# Sequence changes in a nanobody against the penicillinase repressor

Target, the penicillinase repressor from Bacillota: MKKLPRISQKEQDVLLVFWRDGGNLTASAIADKGDGLGINTVQAAVRNLLKKEYIEISDIVYSGTVLTRSYKPVISAEQYAAYQLQILKINAKNFSVSNFVEHFKENNELDCLKELK

Starting nanobody (VHH): QVQLVESGGGMVQPGGSLRLSCAASGFNSSEYIESWVRRAPGKGPEWVSYIIAKYGLTLYADSVKGRFTISRDNAKNTLYLQMNSLKPEDTALYYCARTDIYDPSETYWGQGTQVTVSS

Predicted starting complex, target first:
């Protein structure tokens, strides 16, 4: 029922850091862990992801007089993927589960589907 | 336009209690990290407690855990700090602050209220 707001590629790149490495990450940790992500790009993406409710503030870390925010994902990779698939299924009447599975065979990725059991 | 006003400070004996209030005007109360910060004589600022109403998150410095409780009243747009089992080391000027959830550079401060715990 509740729609997920569209995200940019840079916003998705930031989310992938959370989904890969997990947990409570500062903007600088995200930049360090992400390939080609500059700190200013990360801070802009984090602001938008907060507004879009994909992430939330998980902690505020005191370092002397400086407050540093850490973030955690609210939307899991599985939730995001399920929503994208549902949008396709609703809008593509001819969506075929067998053709979907065949695409994984064509890309030699069938083992990914076995983990979904 | 926006304003934070602390009250409720004063002198109290060790073991006593005080409740600080921070009345806010001109703010949207659901969009901020609200906090208490204290500055003891001759010391730099020490963050005491935070509340983020949007996320239901409350946080305390280790030095005050179990003794202090942060809360807010949405209807009155007022932040509180209940301070119990007060110690001489809690003597400080206490400030409330609001920081925008989305923009950390947007922080607003009150003038502070003095808490003195006499030994």
């Amino acid at each position: 029922m509740k729609k997920l707001p569209r995200i940019s590629q840079k916003e998705q790149d930031v989310l992938l850091v959370f989904w890969r490495d997990g947990g409570n990450l500062t903007a600088s940790a995200i930049a360090d862990k992400g390939d080609g992500l500059g700190i200013n790009t990360v801070q802009a993406a984090v602001r938008n992801l907060l507004k879009k409710e994909y992430i939330e503030i998980s902690d505020i870390v005191y370092s002397g007089t400086v407050l540093t925010r850490s973030y955690k994902p609210v939307i899991s990779a599985e939730q995001y993927a399920a929503y994208q698939l549902q949008i396709l299924k609703i809008n593509a009447k001819n969506f075929s589960v067998s053709n979907f599975v065949e695409h994984f065979k064509e890309n030699n990725e069938l083992d990914c589907l076995k983990e979904l059991k | 336009q926006v304003q934070l006003v602390e009250s409720g400070g004063g002198m109290v004996q060790p073991g006593g209690s005080l409740r600080l209030s921070c009345a806010a005007s001109g703010f949207n109360s659901s969009e901020y990290i609200e906090s208490w910060v204290r500055r003891a004589p001759g010391k730099g600022p020490e963050w005491v407690s935070y509340i983020i109403a949007k996320y239901g998150l409350t946080l305390y410095a280790d030095s005050v855990k179990g003794r202090f409780t942060i809360s807010r009243d949405n209807a009155k747009n007022t932040l509180y700090l209940q301070m119990n089992s007060l110690k001489p080391e809690d003597t400080a000027l206490y400030y409330c602050a609001r920081t925008d959830i989305y923009d950390p550079s947007e922080t607003y401060w009150g003038q502070g209220t003095q808490v003195t715990v006499s030994s």

The site lies on the target's strands and an adjoining helix. The nanobody's CDR2 covers the strand running from target E56 to I60, with CDR1 also reaching I60, while framework residue W47 rests against target Y62 and L67. CDR3 hydrogen-bonds through its backbone to target R69 and meets the helix at target L50 and K51. Residues are numbered sequentially along each chain, without an antibody numbering scheme.

All structures and effects on binding described here are computed, not measured. Each mutant is compared with the parent sequence, meaning the best design up to that point.

## K54N

Binder K54, in CDR2, only grazes E53 in a loop of the target. Changing it to asparagine is predicted to be strongly deleterious, and the parent sequence is kept. The mutant has no reliably modelled binding position. Lost charge attraction to target E53 may contribute, although so light a contact hardly explains the size of the effect.

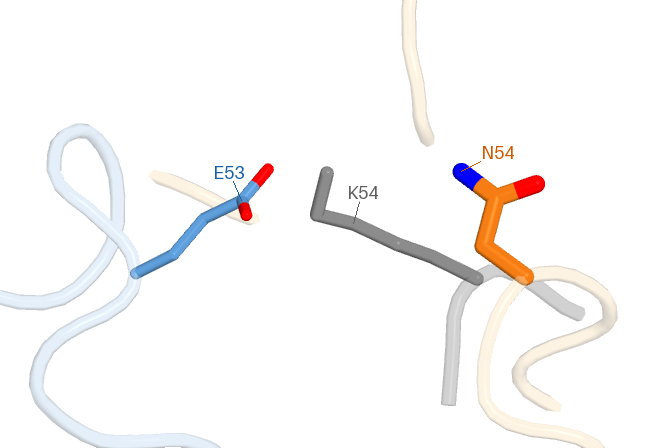
K54N beside target E53, with the old side chain in gray, the new one in orange and the target in blue. Throughout, dashed lines are the polar contacts of just the one model drawn; some don't hold up in repeat predictions, and the text doesn't count them.

## Y50L

Binder Y50, in CDR2, lies against the hydrophobic target residues I60 and L67. With leucine here, predicted binding is greatly reduced, so the tyrosine stays. The complex cannot be modelled with confidence. Branched leucine may fit this space poorly compared with a flat ring, despite being hydrophobic.

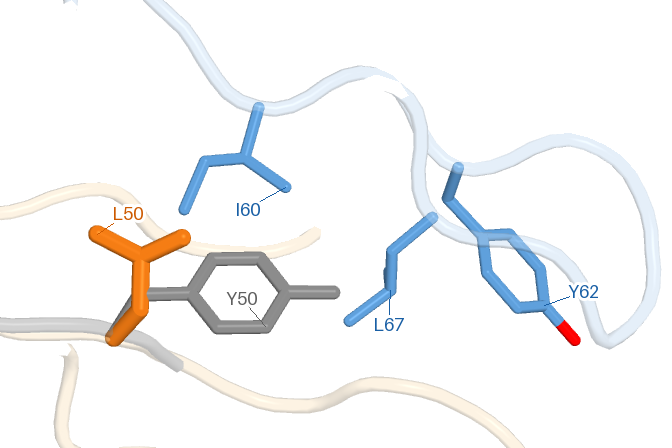
Y50L, overlaid on the parent's pose, with target I60, Y62 and L67.

## I52V

Binder I52, in CDR2, contacts target I57 and I60. Shortening it to valine is predicted to be neutral and is not carried forward. V52 keeps only a light touch on target I60, while binder Y50 gains a hydrogen bond to target D59. The new bond may offset the lost packing.

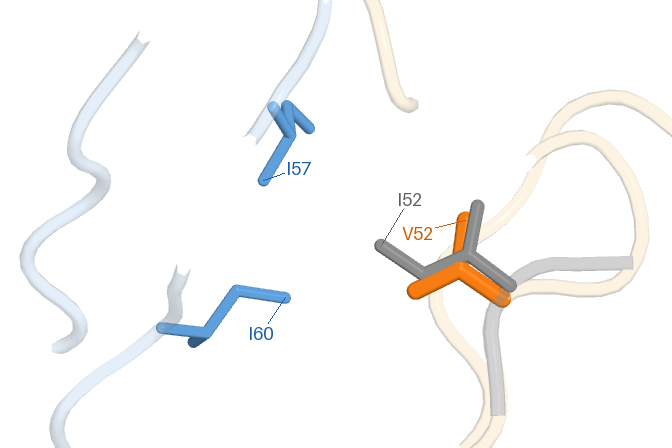
I52V with target I57 and I60.

## Y55L/D100W/P104E

Binder Y55 covers target E56 and I57. In CDR3, D100 makes a backbone hydrogen bond to target R69, and P104 rests against the same arginine. Together the changes are predicted to weaken binding sharply, and none is kept. No dependable arrangement of the chains emerges, and with both CDR2 and CDR3 altered, the loss cannot be assigned to one change.

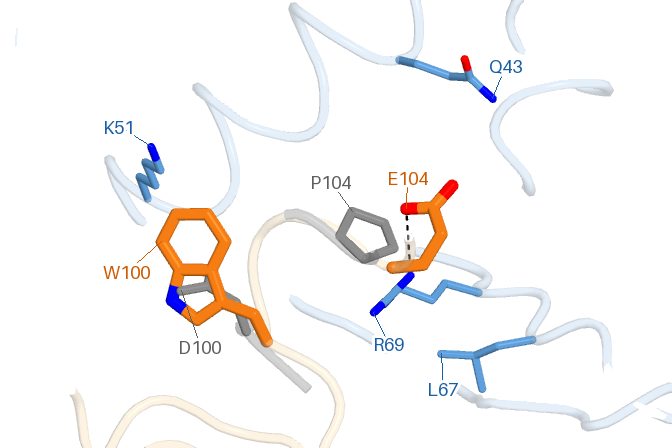
P104E and D100W with target Q43, K51, L67 and R69.

## Y55K

This mutant changes only binder Y55, replacing the ring over target E56 and I57 with lysine. The change is predicted to be deleterious and is dropped. The mutant's placement on the target is uncertain. Lysine could in principle pair with target E56, but its charge apparently does not make up for the broad surface of the ring.

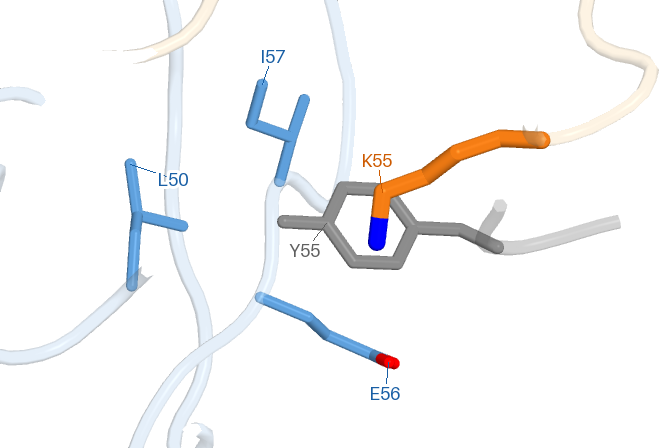
Y55K with target L50, E56 and I57.

## Y55M

Methionine puts a flexible, nonpolar chain where binder Y55 meets target E56 and I57. Predicted binding is much reduced, and Y55 is retained. Again there is no trustworthy model of the complex. Taken with the lysine mutant, this suggests that the site prefers the shape of tyrosine to a flexible chain, charged or not.

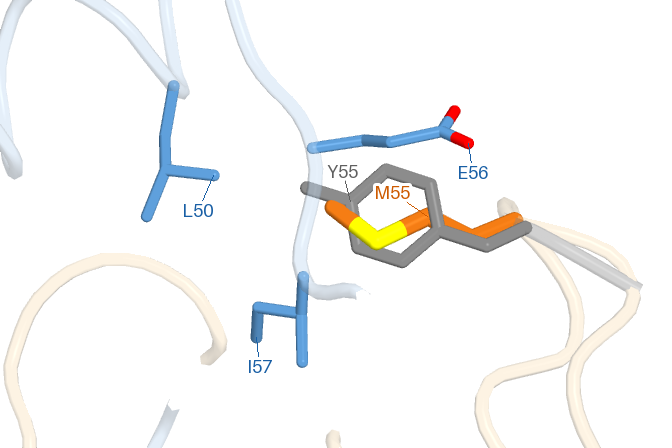
Y55M with target L50, E56 and I57.

## D100S

Binder D100, in CDR3, engages target R69 through a backbone hydrogen bond. Serine at this position is predicted to be beneficial, and the mutant becomes the parent sequence. The backbone bond persists and no new contact appears, so the contacts do not explain the gain. A small neutral residue may suit the loop's conformation or be easier to shield from water.

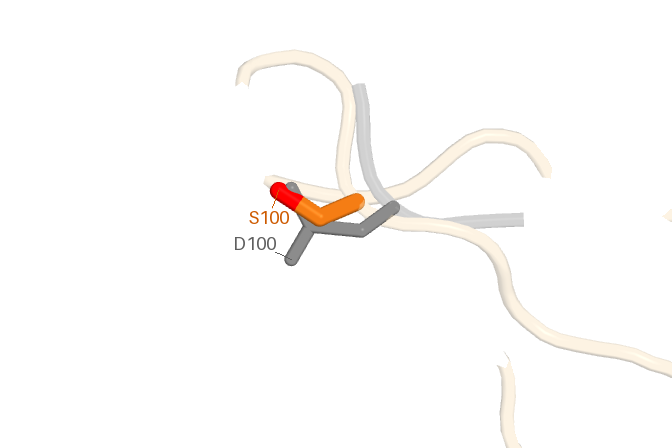
D100S, with no target residue close enough to be drawn.

## T99N

Binder T99, also in CDR3, makes marginal contact with target R69. With asparagine, predicted binding is essentially unchanged, and threonine stays. N99 brushes target L67 and R69. Binder Y50 gains contact with target Y62 and binder I101 with target I57, but I101 loses its backbone hydrogen bond to target R69. These shifts plausibly cancel.

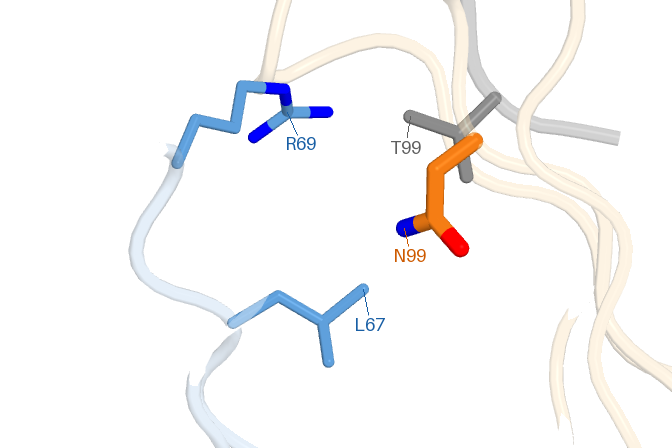
T99N with target L67 and R69.

## S30N/E31D/D103Y

Binder S30 and E31, in CDR1, have no persistent contact with the target, while D103 in CDR3 just reaches target R47 and R69. The combination is predicted to strengthen binding, and all three changes enter the parent sequence.

Y103 now lies against R47 and K51 of the target helix and hydrogen-bonds to K51. Tyrosine suits such residues because its ring can cover their long side chains while its hydroxyl remains available for hydrogen bonding. Binder N30 and D31 stay out of contact, making D103Y the likeliest contributor, though it is not tested alone.

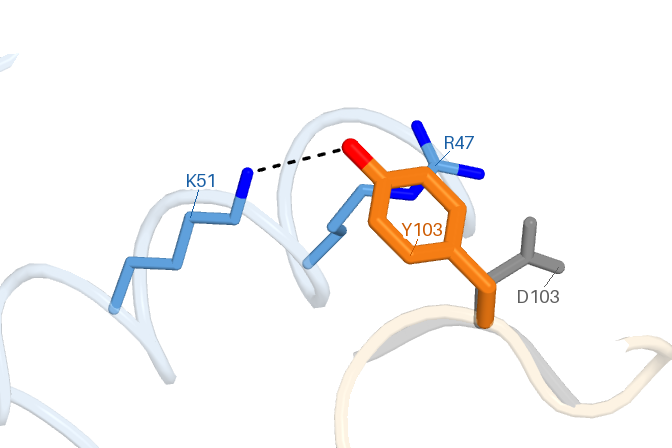
D103Y with target R47 and K51.

## T99F/S100F/P104S

These binder positions all border target R69: T99 touches it lightly, S100 bonds to it through the backbone, and P104 sits against it. The mutant is predicted to be highly deleterious and is set aside. It cannot be placed reliably on the target. The added rings may crowd CDR3, or losing proline may loosen it, but these effects cannot be separated.

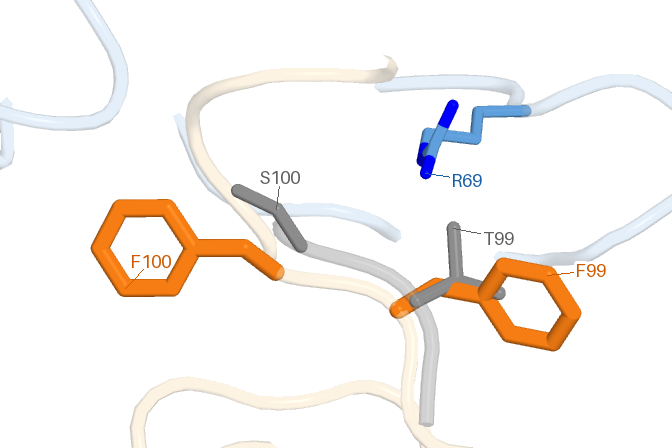
T99F and S100F with target R69.

## N28T/T99W/T107I

Binder N28 in CDR1 and T107 in CDR3 make no lasting target contact, and T99 only skims target R69. Predicted binding is improved, and the three changes are carried forward.

W99 spreads across target I60, L67 and R69, and binder I33 gains contact with target I57. Binder T28 and I107 still do not engage the target. The large indole ring probably covers hydrophobic surface that threonine leaves open, although a contribution from the other changes cannot be excluded.

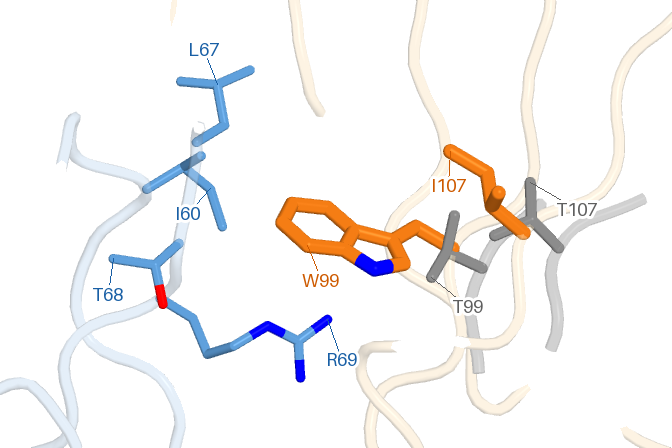
T99W and T107I with target I60, L67, T68 and R69.

## Y50S

In the current parent sequence, binder Y50 rests on target I60. Replacing it with serine is predicted to be beneficial, and S50 joins the parent sequence. Serine itself hardly reaches target I60, but binder W47 now contacts that residue and forms a backbone hydrogen bond to target Y62.

A small side chain may let the framework settle closer to the target, which the bulkier leucine might not allow. Y50L was made before W99 was present, however, so the two mutants differ in context as well as size.

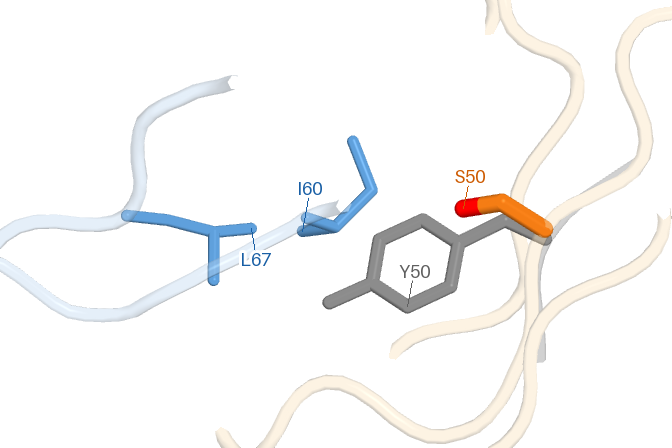
Y50S with target I60 and L67.

## S50M/S100D/P104E

Binder S50 is in slight contact with target I60, while the S100 backbone and the P104 ring engage target R69. These changes are predicted to weaken binding and are not adopted.

M50 presses on target I60, D100 keeps the backbone bond, and E104 stays against target R69 while adding a hydrogen bond to target Y71. However, binder I33 and W47 lose contact with target I60, and W47 loses its bond to target Y62. Methionine may displace its neighbours, and S100D also reverses an earlier favorable change.

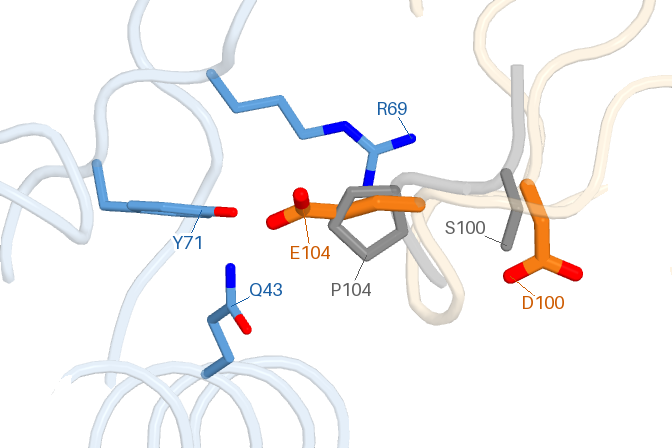
P104E and S100D with target Q43, R69 and Y71.

## S50F/S100E/Y102W

Binder S50 grazes target I60, S100 has its backbone bond to target R69, and Y102 lies along the target helix at R47, L50 and K51. Enlarging all three is predicted to be severely deleterious, so the parent sequence stands. No convincing bound structure is obtained. Crowding or the return of negative charge at binder position 100 could be responsible, but no change is isolated.

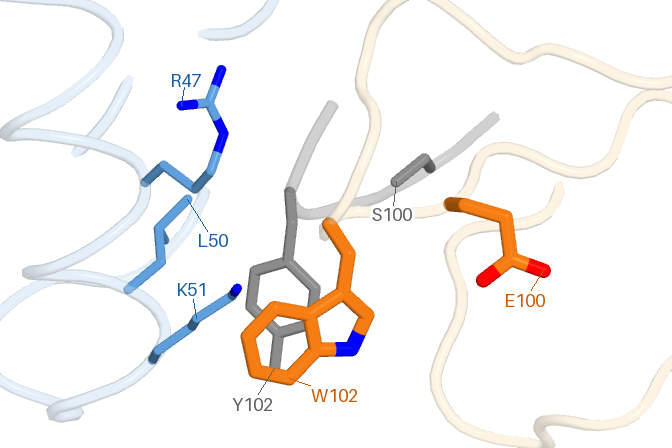
Y102W and S100E, overlaid on the parent's pose, with target R47, L50 and K51.

## I52T

Binder I52 now sits against target I57. With threonine, predicted binding is markedly reduced, and isoleucine is kept. T52 only brushes target I60. Binder W47 and W99 both lose target I60, W47 exchanges its hydrogen bond to target Y62 for simple packing, and binder I33 gains contact with target R69.

Valine, of similar size, is tolerated in the starting design. This suggests that the polar hydroxyl suits the hydrophobic patch poorly, though the surrounding sequence also differs.

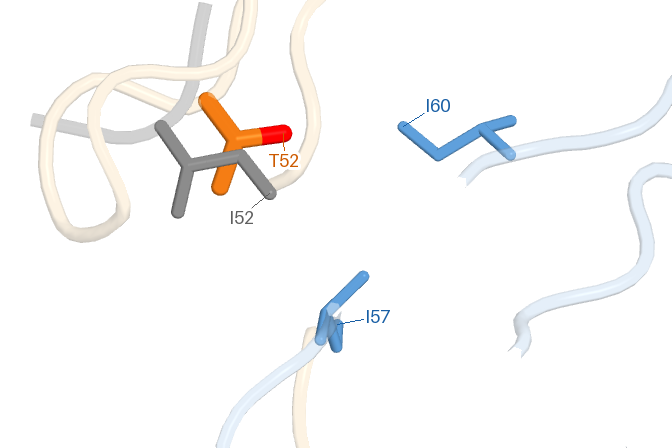
I52T with target I57 and I60.

## Y55M/L57V/L59R

Along CDR2, binder Y55 covers target E56 and I57, binder L57 meets target S58, and binder L59 contacts target D59 and I60. The mutant is predicted to be deleterious and is discarded.

M55 retains the tyrosine's partners, V57 touches the strand only lightly, and R59 forms a salt bridge with target D59 while staying on I60. Binder I33 picks up target R69. Binder W47 loses target I60 and L67 and lies against Y62 without its hydrogen bond. The salt bridge seems insufficient to repay the disturbed packing.

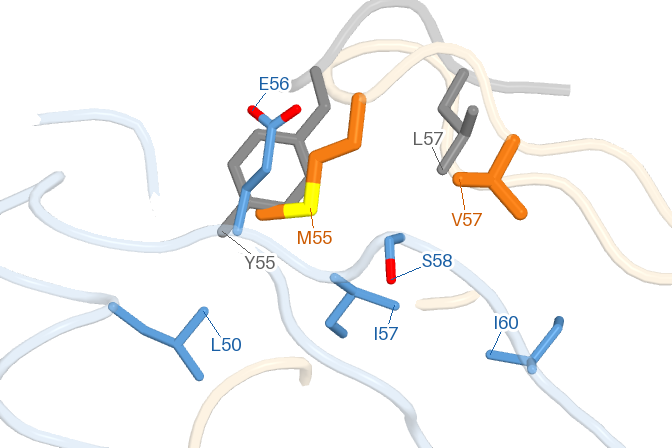
Y55M and L57V with target L50, E56, I57, S58 and I60.

## W99K

Binder W99 spans target I60, L67, T68 and R69. Lysine is predicted to weaken binding greatly, and tryptophan remains. K99 keeps contact with target L67 and hydrogen-bonds to the backbone of target T65. Binder W47 loses target I60 and trades its bond to Y62 for packing, binder L59 leaves target D59, and binder Y103 gains packing against target K51.

This single change supports a central role for W99. A narrow, charged chain probably cannot cover the same hydrophobic surface, and it may be repelled by target R69.

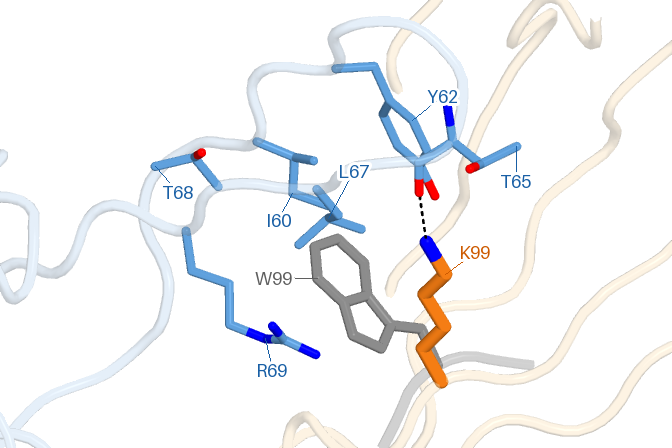
W99K with target I60, Y62, T65, L67, T68 and R69.

## The resulting design

The best design carries N28T/S30N/E31D/Y50S/T99W/D100S/D103Y/T107I. Its predicted binding is greatly improved over the starting nanobody, and its interface is modelled with confidence.

Final sequence: QVQLVESGGGMVQPGGSLRLSCAASGFTSNDYIESWVRRAPGKGPEWVSSIIAKYGLTLYADSVKGRFTISRDNAKNTLYLQMNSLKPEDTALYYCARWSIYYPSEIYWGQGTQVTVSS

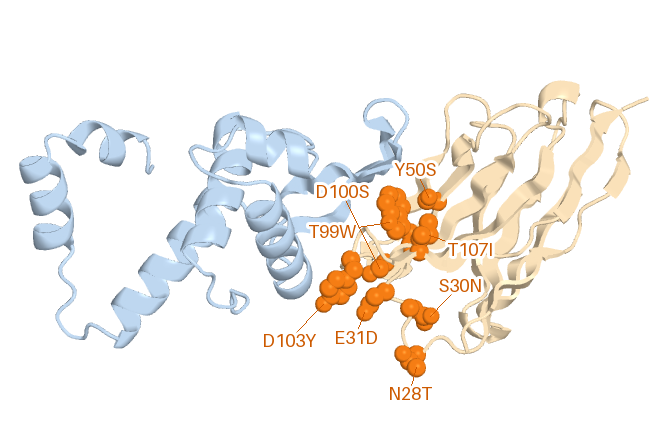
The whole final complex, with the target in pale blue, the binder in pale orange and the side chains that differ from the start as orange spheres.

## What this target wants from a binder

The predictions favor hydrophobic coverage of target I57, I60 and L67, supplied by binder I33, W47, I52, L59, W99 and I101. Tryptophan is the preferred residue tried at binder position 99, and position 52 does best with a branched, nonpolar side chain. At the CDR2 end of the site, tyrosine is favored at binder position 55, with binder L57 alongside on target S58. Once W99 is present, a small serine is preferred at position 50, apparently leaving W47 room to reach target I60 and bond to target Y62.

In CDR3, the favored arrangement holds target R69 with the backbones of binder S100 and I101 and the ring of P104. Small, neutral serine is preferred to aspartate at position 100. Binder Y102 and Y103 present aromatic rings to the target helix around R47, L50 and K51.

The predictions argue against lysine or methionine at binder position 55, threonine at 52, leucine at 50, lysine at 99 and asparagine in place of K54. Large residues at 50 or 100 and replacements of P104 also appear in unfavorable mutants, though only alongside other changes. Mutants that gain a hydrogen bond or salt bridge while losing packing around target I60 are at best neutral, so the predictions favor preserving that packing first.